# Side-chain requirements of an antibody Fv against a bacterial plasmid stabilisation protein

The target is a bacterial plasmid stabilisation system protein. Its site is a largely helical surface, bordered by a strand, where aliphatic side chains lie among charged ones.

Target sequence: MYLVELMPKAIKDLKNIPKPQARKIVDKIQVLENGLTGNIKKLTNFSPEYRLRIGNYRVLFEIEDHTILIYRVLHRKTAYTQR

Starting Fv: VH: EVQLVESGGGLVQPGGSLRLSCAASGFPMLIHQMNWVRQAPGKGLEWVGEILNFVGDYTTHYAESVKGRFTISRDDSKNSLYLQMNSLKTEDTAVYYCARVVKIKRNPDAFAYSLDPWGQGTTVTVSS VL: DIVMTQTPLSLSVTPGQPASISCKSSQSLLDSDGLTQLNWVLQKPGQSPQRLIYEISNRASGVPDRFSGSGSGTDFTLKISRVEAEDVGVYYCMQLVSLITFGQGTKLEIK

Here is the predicted structure of the unmutated complex.
Amino acid sequence: MYLVELMPKAIKDLKNIPKPQARKIVDKIQVLENGLTGNIKKLTNFSPEYRLRIGNYRVLFEIEDHTILIYRVLHRKTAYTQR
Amino acid sequence: EVQLVESGGGLVQPGGSLRLSCAASGFPMLIHQMNWVRQAPGKGLEWVGEILNFVGDYTTHYAESVKGRFTISRDDSKNSLYLQMNSLKTEDTAVYYCARVVKIKRNPDAFAYSLDPWGQGTTVTVSS
Amino acid sequence: DIVMTQTPLSLSVTPGQPASISCKSSQSLLDSDGLTQLNWVLQKPGQSPQRLIYEISNRASGVPDRFSGSGSGTDFTLKISRVEAEDVGVYYCMQLVSLITFGQGTKLEIK
Repeated sequence: MYLVELMPKAIKDLKNIPKPQARKIVDKIQVLENGLTGNIKKLTNFSPEYRLRIGNYRVLFEIEDHTILIYRVLHRKTAYTQR
Repeated sequence: EVQLVESGGGLVQPGGSLRLSCAASGFPMLIHQMNWVRQAPGKGLEWVGEILNFVGDYTTHYAESVKGRFTISRDDSKNSLYLQMNSLKTEDTAVYYCARVVKIKRNPDAFAYSLDPWGQGTTVTVSS
Repeated sequence: DIVMTQTPLSLSVTPGQPASISCKSSQSLLDSDGLTQLNWVLQKPGQSPQRLIYEISNRASGVPDRFSGSGSGTDFTLKISRVEAEDVGVYYCMQLVSLITFGQGTKLEIK
């Protein structure tokens, strides 16, 4: 069981995504409350450490204790430049 | 623990106004749709209205019985939901509950919906 | 609005015996994703409502397996295989395919 928090940049990212896609993404982020399921990959030498794939979008997040911190929601063409 | 706590109920005269609050704890409210549901004394549950989350532009919908008189709002930074009740009538006398919409994944792109949790309720009495 | 009709409105059951509650909707509860958004909610005496069953037949966490839901289209049933004292309360069916509506409630009592 996890708490899911959206960081300010992730909220801004979602506001710039077309609404049907943003709703789908938020629905799948919400599922993380029940466990780390879905198309999740641990990224080597990246921060944030984790990526959830949702269509053409990537949700970049960290896990601290029982909290999932959603840092970014990026189109796959731009997601790899996170430092 | 995930919890909703309503407050602001009380005794008010017909034509009066009252503002209810619902404080969420144990989860960030931002990504959730929220509802108000009421129960008149000795009666069943009646949906009052909903407010969507930020990707739904905080759109509200209301039961016909309260439309134009009640306004639902939220402040996600305070993890709080509100119900502003104006032009109150005796038939608005009820216990008012807030409830969170939860989505359970059934398929990659399909969700079952339910209301969980419900708050403890706050009592509104509209009487002369 | 979708009208939800429950029968019976009151039910008195001997402990250990089964109970059955019917819910009929005025139109299909099938949503655009192919799921039927029919829930059952229990309100125990003096308590807030609580989630019991979602999407016709799925028990919420902590709900005993003596509770089961079934149905399709517009006709739905909640069954309790062996009623226990803790099961007393009012049971509501609820739809979430459109603006939420509830059945009238069925009061379950122990005799």

Antibody residues are labelled HC (heavy chain) or LC (light chain) and numbered sequentially along each chain. All structures and effects on binding described here are computed rather than measured. Each mutant is made from, and compared with, the best design so far, called the template.

## 1. HC L30W

Tryptophan replaces HC Leu30, a CDR-H1 residue resting against target Leu6 and Ile11. Predicted binding is reduced. The mutant cannot be placed reliably on the target, perhaps because the indole is too bulky for this patch.

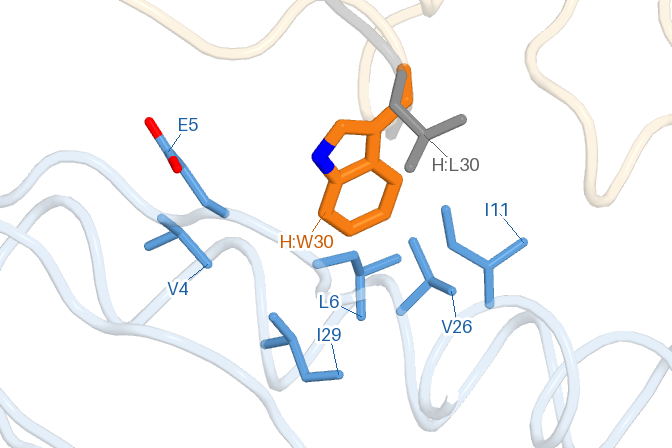
HC L30W, with the old side chain gray, the new one orange and target residues, including Leu6 and Ile11, blue. Only one of the repeated predictions is pictured each time, with dashes for its possible hydrogen bonds; a bond that most other predictions lack is treated as absent in the text.

## 2. HC K105E

In CDR-H3, HC Lys105 touches target Val31, and glutamate reverses its charge. Predicted binding is improved, and this mutant becomes the template. HC Glu105 keeps that contact and forms a salt bridge with target Lys28, while HC Lys103 gains a backbone hydrogen bond to target Asn34. The benefit could come from the new bridge or from relieving repulsion between lysines.

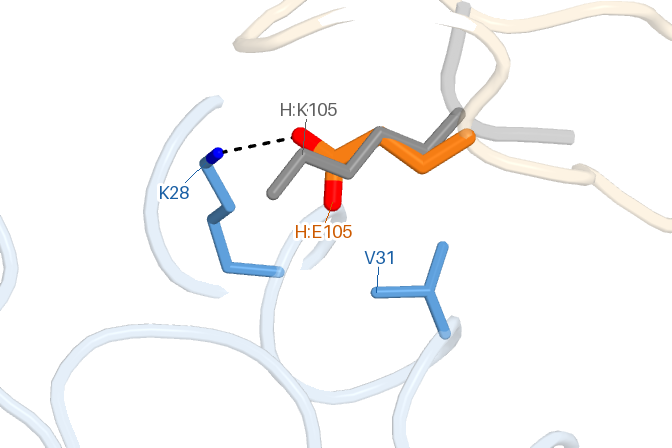
HC K105E beside target Lys28 and Val31.

## 3. HC D109K

HC Asp109, which forms salt bridges with target Lys24 and Lys28, becomes lysine. Predicted binding is essentially unchanged, and the template stays. The lysine finds no lasting partner, although HC Pro108 recovers a backbone hydrogen bond to target Lys28. The bridges apparently contribute little, as is common when water competes for charged groups.

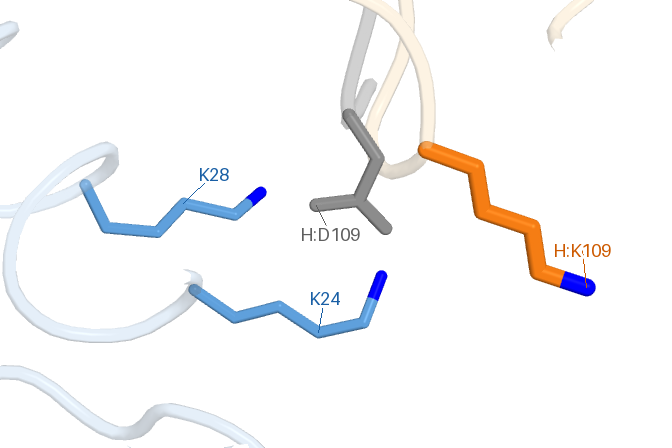
HC D109K with target Lys24 and Lys28.

## 4. HC E105L

Leucine replaces HC Glu105, the partner of target Lys28 and Val31. The change is predicted to be tolerated, without displacing the template. The salt bridge disappears, but leucine still touches target Val31 and HC Phe111 now meets target Lys28. Either the bridge is dispensable or nonpolar contact compensates.

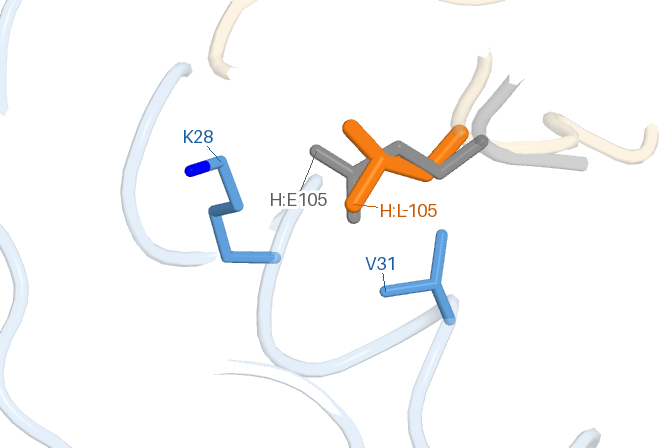
HC E105L near target Lys28 and Val31.

## 5. HC E105D

Aspartate shortens HC Glu105, the acid contacting target Lys28 and Val31, by a methylene group. The calculation shows no clear preference, so glutamate stays. Aspartate preserves the salt bridge and the nonpolar contact, suggesting that exact reach matters little.

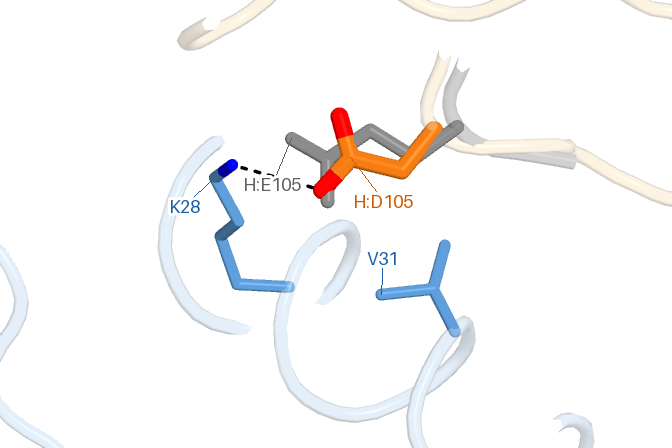
HC E105D alongside target Lys28 and Val31.

## 6. HC E105R

Arginine puts a positive charge where HC Glu105 meets target Lys28 and Val31. This replacement is predicted to be damaging. Arginine makes no persistent contact, and its resemblance to the original lysine points to repulsion from target Lys28.

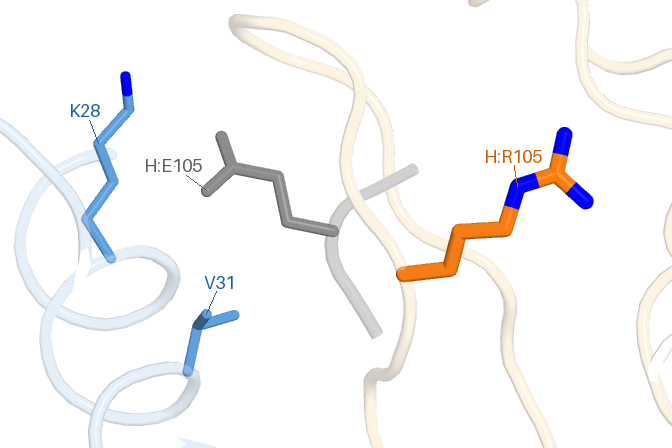
HC E105R with target Lys28 and Val31.

## 7. HC D109R

HC Asp109, paired with target Lys24 and Lys28, is changed to arginine. Predicted binding stays about level, and the template is kept. Arginine does not engage the target, and hydrogen bonds elsewhere rearrange. Positive charge seems more acceptable here than at HC position 105, possibly because it can turn toward solvent.

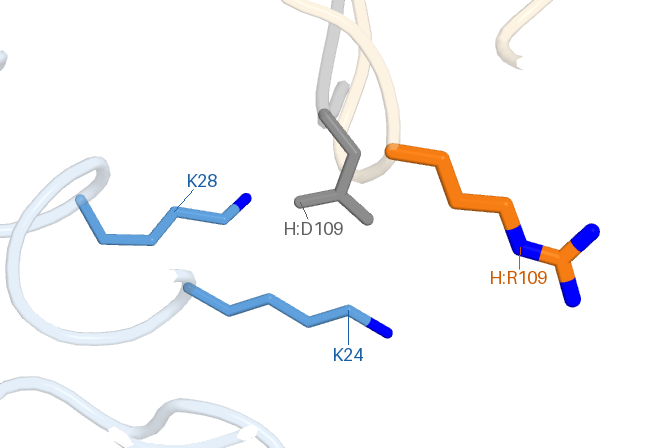
HC D109R near target Lys24 and Lys28.

## 8. HC D109E

Glutamate lengthens HC Asp109 while keeping the charge that attracts target Lys24 and Lys28. The replacement is predicted to be tolerated but is not adopted. Glutamate only grazes target Lys24, further evidence that these salt bridges are expendable.

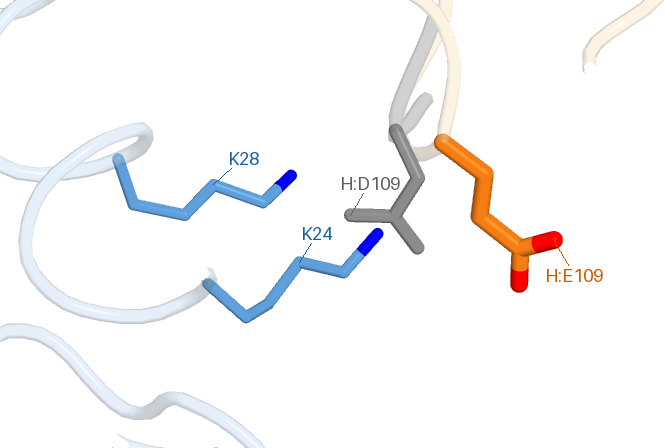
HC D109E beside target Lys24 and Lys28.

## 9. HC I31V

HC Ile31 in CDR-H1 sits against target Leu6, Val26 and Gln30, and valine trims it by a methyl group. The mutant is disfavored by the calculation. Valine keeps the same neighbors and adds a backbone hydrogen bond to target Gln30, but HC His32 and Val101 lose their bonds to that residue. Looser filling of the site may be responsible.

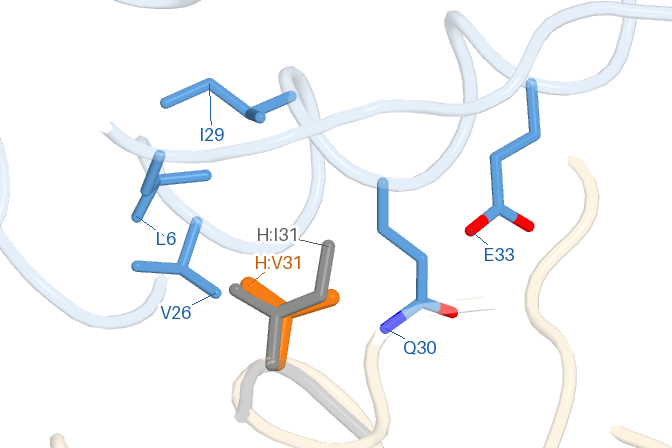
HC I31V among target Leu6, Val26, Ile29 and Gln30.

## 10. HC V55K

Lysine replaces HC Val55, a CDR-H2 residue lying on target Ala22, Arg23 and Val26. Predicted binding is greatly reduced, and no dependable model of the complex emerges. A long, positive side chain probably suits neither this compact nonpolar contact nor the nearby target Lys19 and Arg23.

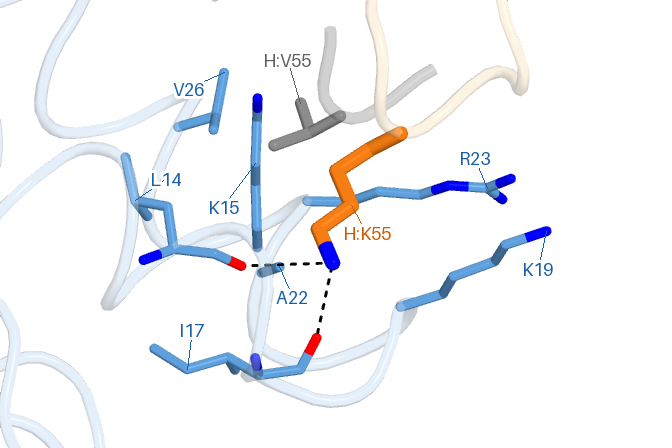
HC V55K with target Lys19, Ala22, Arg23 and Val26.

## 11. HC E105G

Glycine removes the side chain through which HC Glu105 reaches target Lys28 and Val31. Predicted binding is effectively unchanged, so the template stands. Only a faint contact with target Val31 remains. Since glycine, leucine and both acids perform alike, the advantage of HC K105E most likely comes from removing a positive charge.

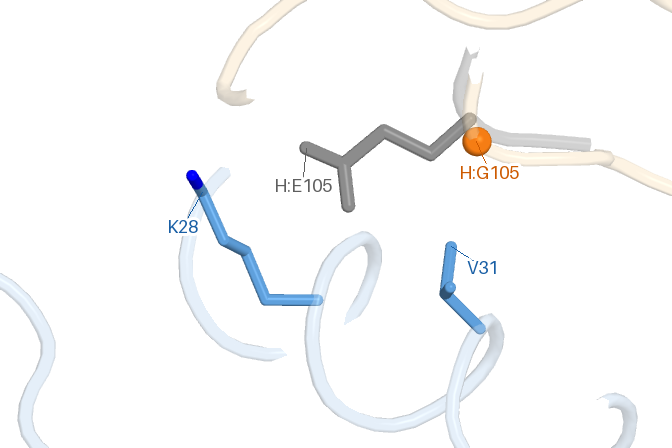
HC E105G near target Lys28 and Val31.

## 12. HC H32F

HC His32, which lies against target Gln30 and hydrogen bonds to it and to target Glu33, becomes phenylalanine. The calculation favors this mutant, making HC H32F + K105E the template. The ring stays on target Gln30 without the histidine's hydrogen bonds. Meanwhile, HC Ile31 gains a backbone hydrogen bond to target Gln30, and HC Arg100 forms a salt bridge with target Glu33. This exchange of polar partners may outweigh the contacts that HC Pro28 and Phe54 lose along the target strand.

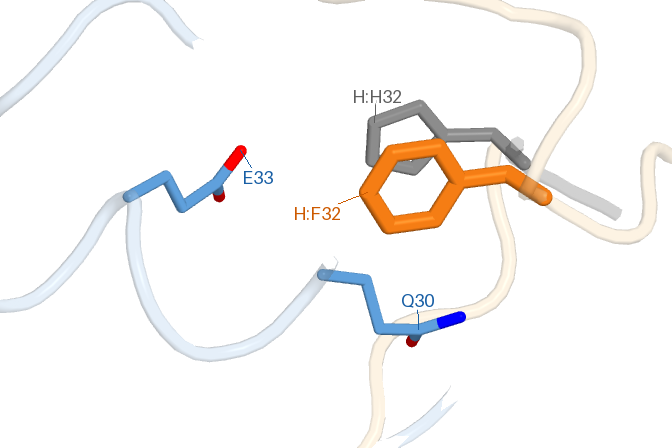
HC H32F beside target Gln30 and Glu33.

## 13. HC D109L

Leucine replaces HC Asp109, which has no stable target contact in the new template. The change is predicted to be neutral and is not carried forward. Leucine also stays free of the target, presumably having no nonpolar surface within reach.

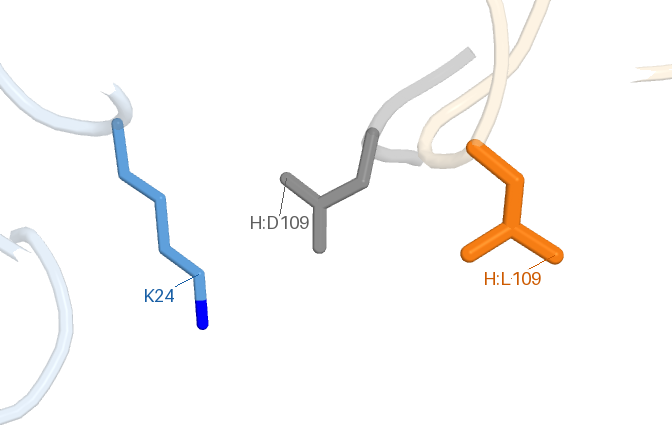
HC D109L with target Lys24.

## 14. HC I31Y

Tyrosine replaces HC Ile31, which touches target Leu6, Val26 and Gln30 and has a backbone hydrogen bond to the last. The replacement is predicted to be severely damaging, and the bound arrangement becomes uncertain. Together with the valine result, this suggests a closely fitted site that a phenol ring overfills.

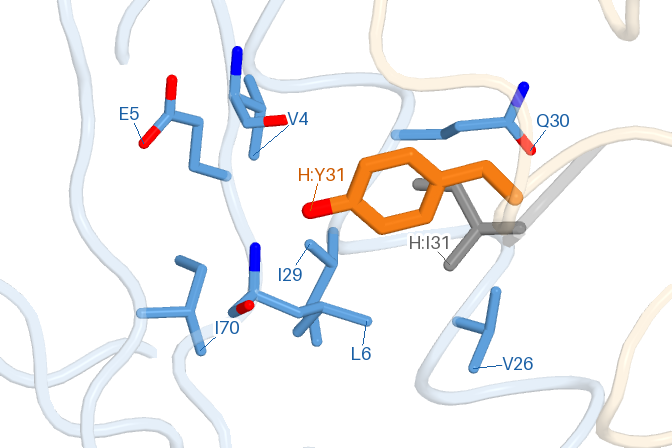
HC I31Y among target Leu6, Val26, Ile29 and Gln30.

## 15. HC K103Y

HC Lys103, which lies along target Asp27 and forms a salt bridge with it, becomes tyrosine. The calculation strongly disfavors the mutant. The ring contacts target Asp27 and Gln30 but cannot supply the charge. Contacts gained elsewhere fail to compensate, implying that this particular salt bridge matters.

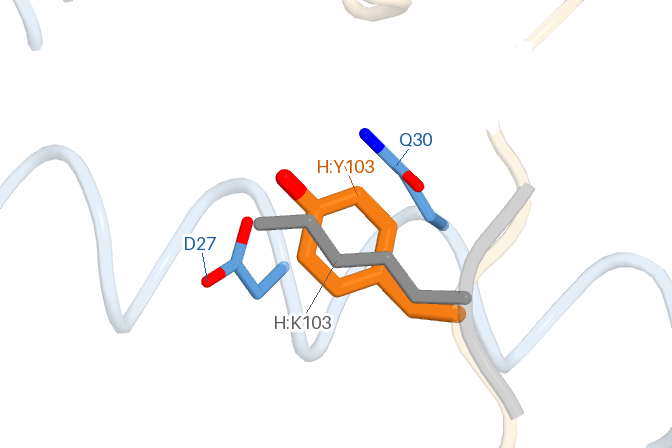
HC K103Y with target Asp27 and Gln30.

## 16. HC L52G

Glycine replaces HC Leu52, a CDR-H2 residue with no sustained target contact. The change is predicted to be advantageous and joins the template. Glycine does not reach the target either, but HC Val55 gains contact with target Lys19 while HC Ile31 loses target Leu6. The contacts do not readily explain the gain, though the loop may settle differently without the leucine.

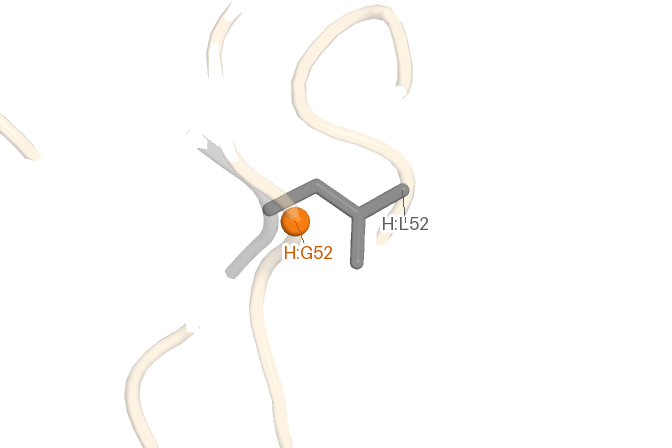
HC L52G, with no target residue close enough to be drawn.

## 17. HC D109L

HC Asp109, still without a regular target partner, is again changed to leucine, now in the template carrying HC Gly52. Predicted binding is about the same, and aspartate is retained. Leucine again makes no lasting contact, consistent with a peripheral position.

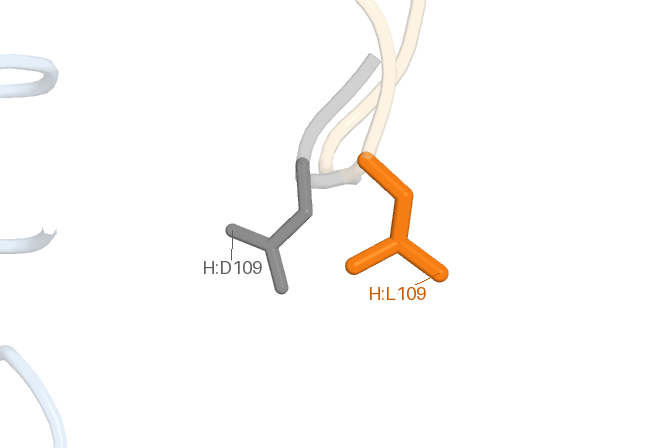
HC D109L, with no target residue near enough to appear.

## The best design and what the target favors

The best design is HC H32F + L52G + K105E, with the LC unaltered. Its predicted binding is greatly improved over the start, and its interface is modelled with confidence.

Final Fv: VH: EVQLVESGGGLVQPGGSLRLSCAASGFPMLIFQMNWVRQAPGKGLEWVGEIGNFVGDYTTHYAESVKGRFTISRDDSKNSLYLQMNSLKTEDTAVYYCARVVKIERNPDAFAYSLDPWGQGTTVTVSS VL: DIVMTQTPLSLSVTPGQPASISCKSSQSLLDSDGLTQLNWVLQKPGQSPQRLIYEISNRASGVPDRFSGSGSGTDFTLKISRVEAEDVGVYYCMQLVSLITFGQGTKLEIK

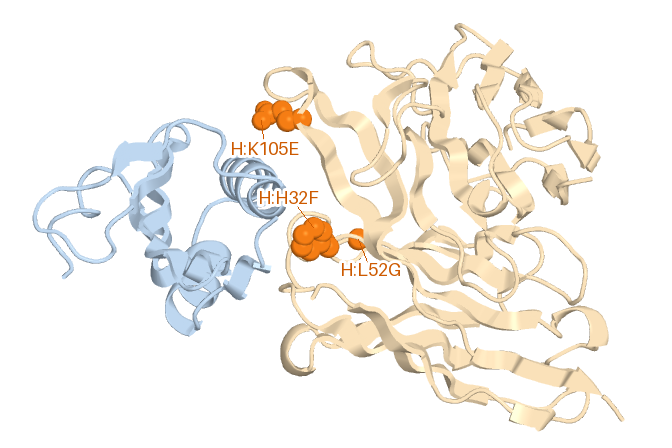
The final complex, with the target pale blue, the Fv pale orange and the side chains that differ from the start as orange spheres.

The HC loops carry the modelled interface. In CDR-H1, HC Pro28 and Leu30 cover target Val4, Leu6 and Ile11, HC Ile31 fits against target Val26, Ile29 and Gln30, and HC Phe32 also rests on that glutamine. In CDR-H2, HC Phe54 meets target Leu14, Lys15 and Val26, and HC Val55 meets target Lys19, Ala22 and Arg23. In CDR-H3, HC Phe111 lies on target Asp27 and Val31. Salt bridges join HC Asp57, Arg100, Lys103 and Glu105 to target Lys19, Glu33, Asp27 and Lys28, respectively.

Among the positions varied, the predictions favor well-fitted aliphatic side chains at HC 30, 31 and 55, namely leucine, isoleucine and valine. They also favor phenylalanine over histidine at HC 32, glycine over leucine at HC 52, and a positive lysine at HC 103. HC 105 accepts acidic or neutral residues, and HC 109 tolerates every replacement tried, so a modelled salt bridge alone does not establish that a residue matters. The predictions disfavor large aromatics at HC 30 and 31, a shorter side chain at HC 31, positive charge at HC 55 or 105, and trading the charge at HC 103 for a ring.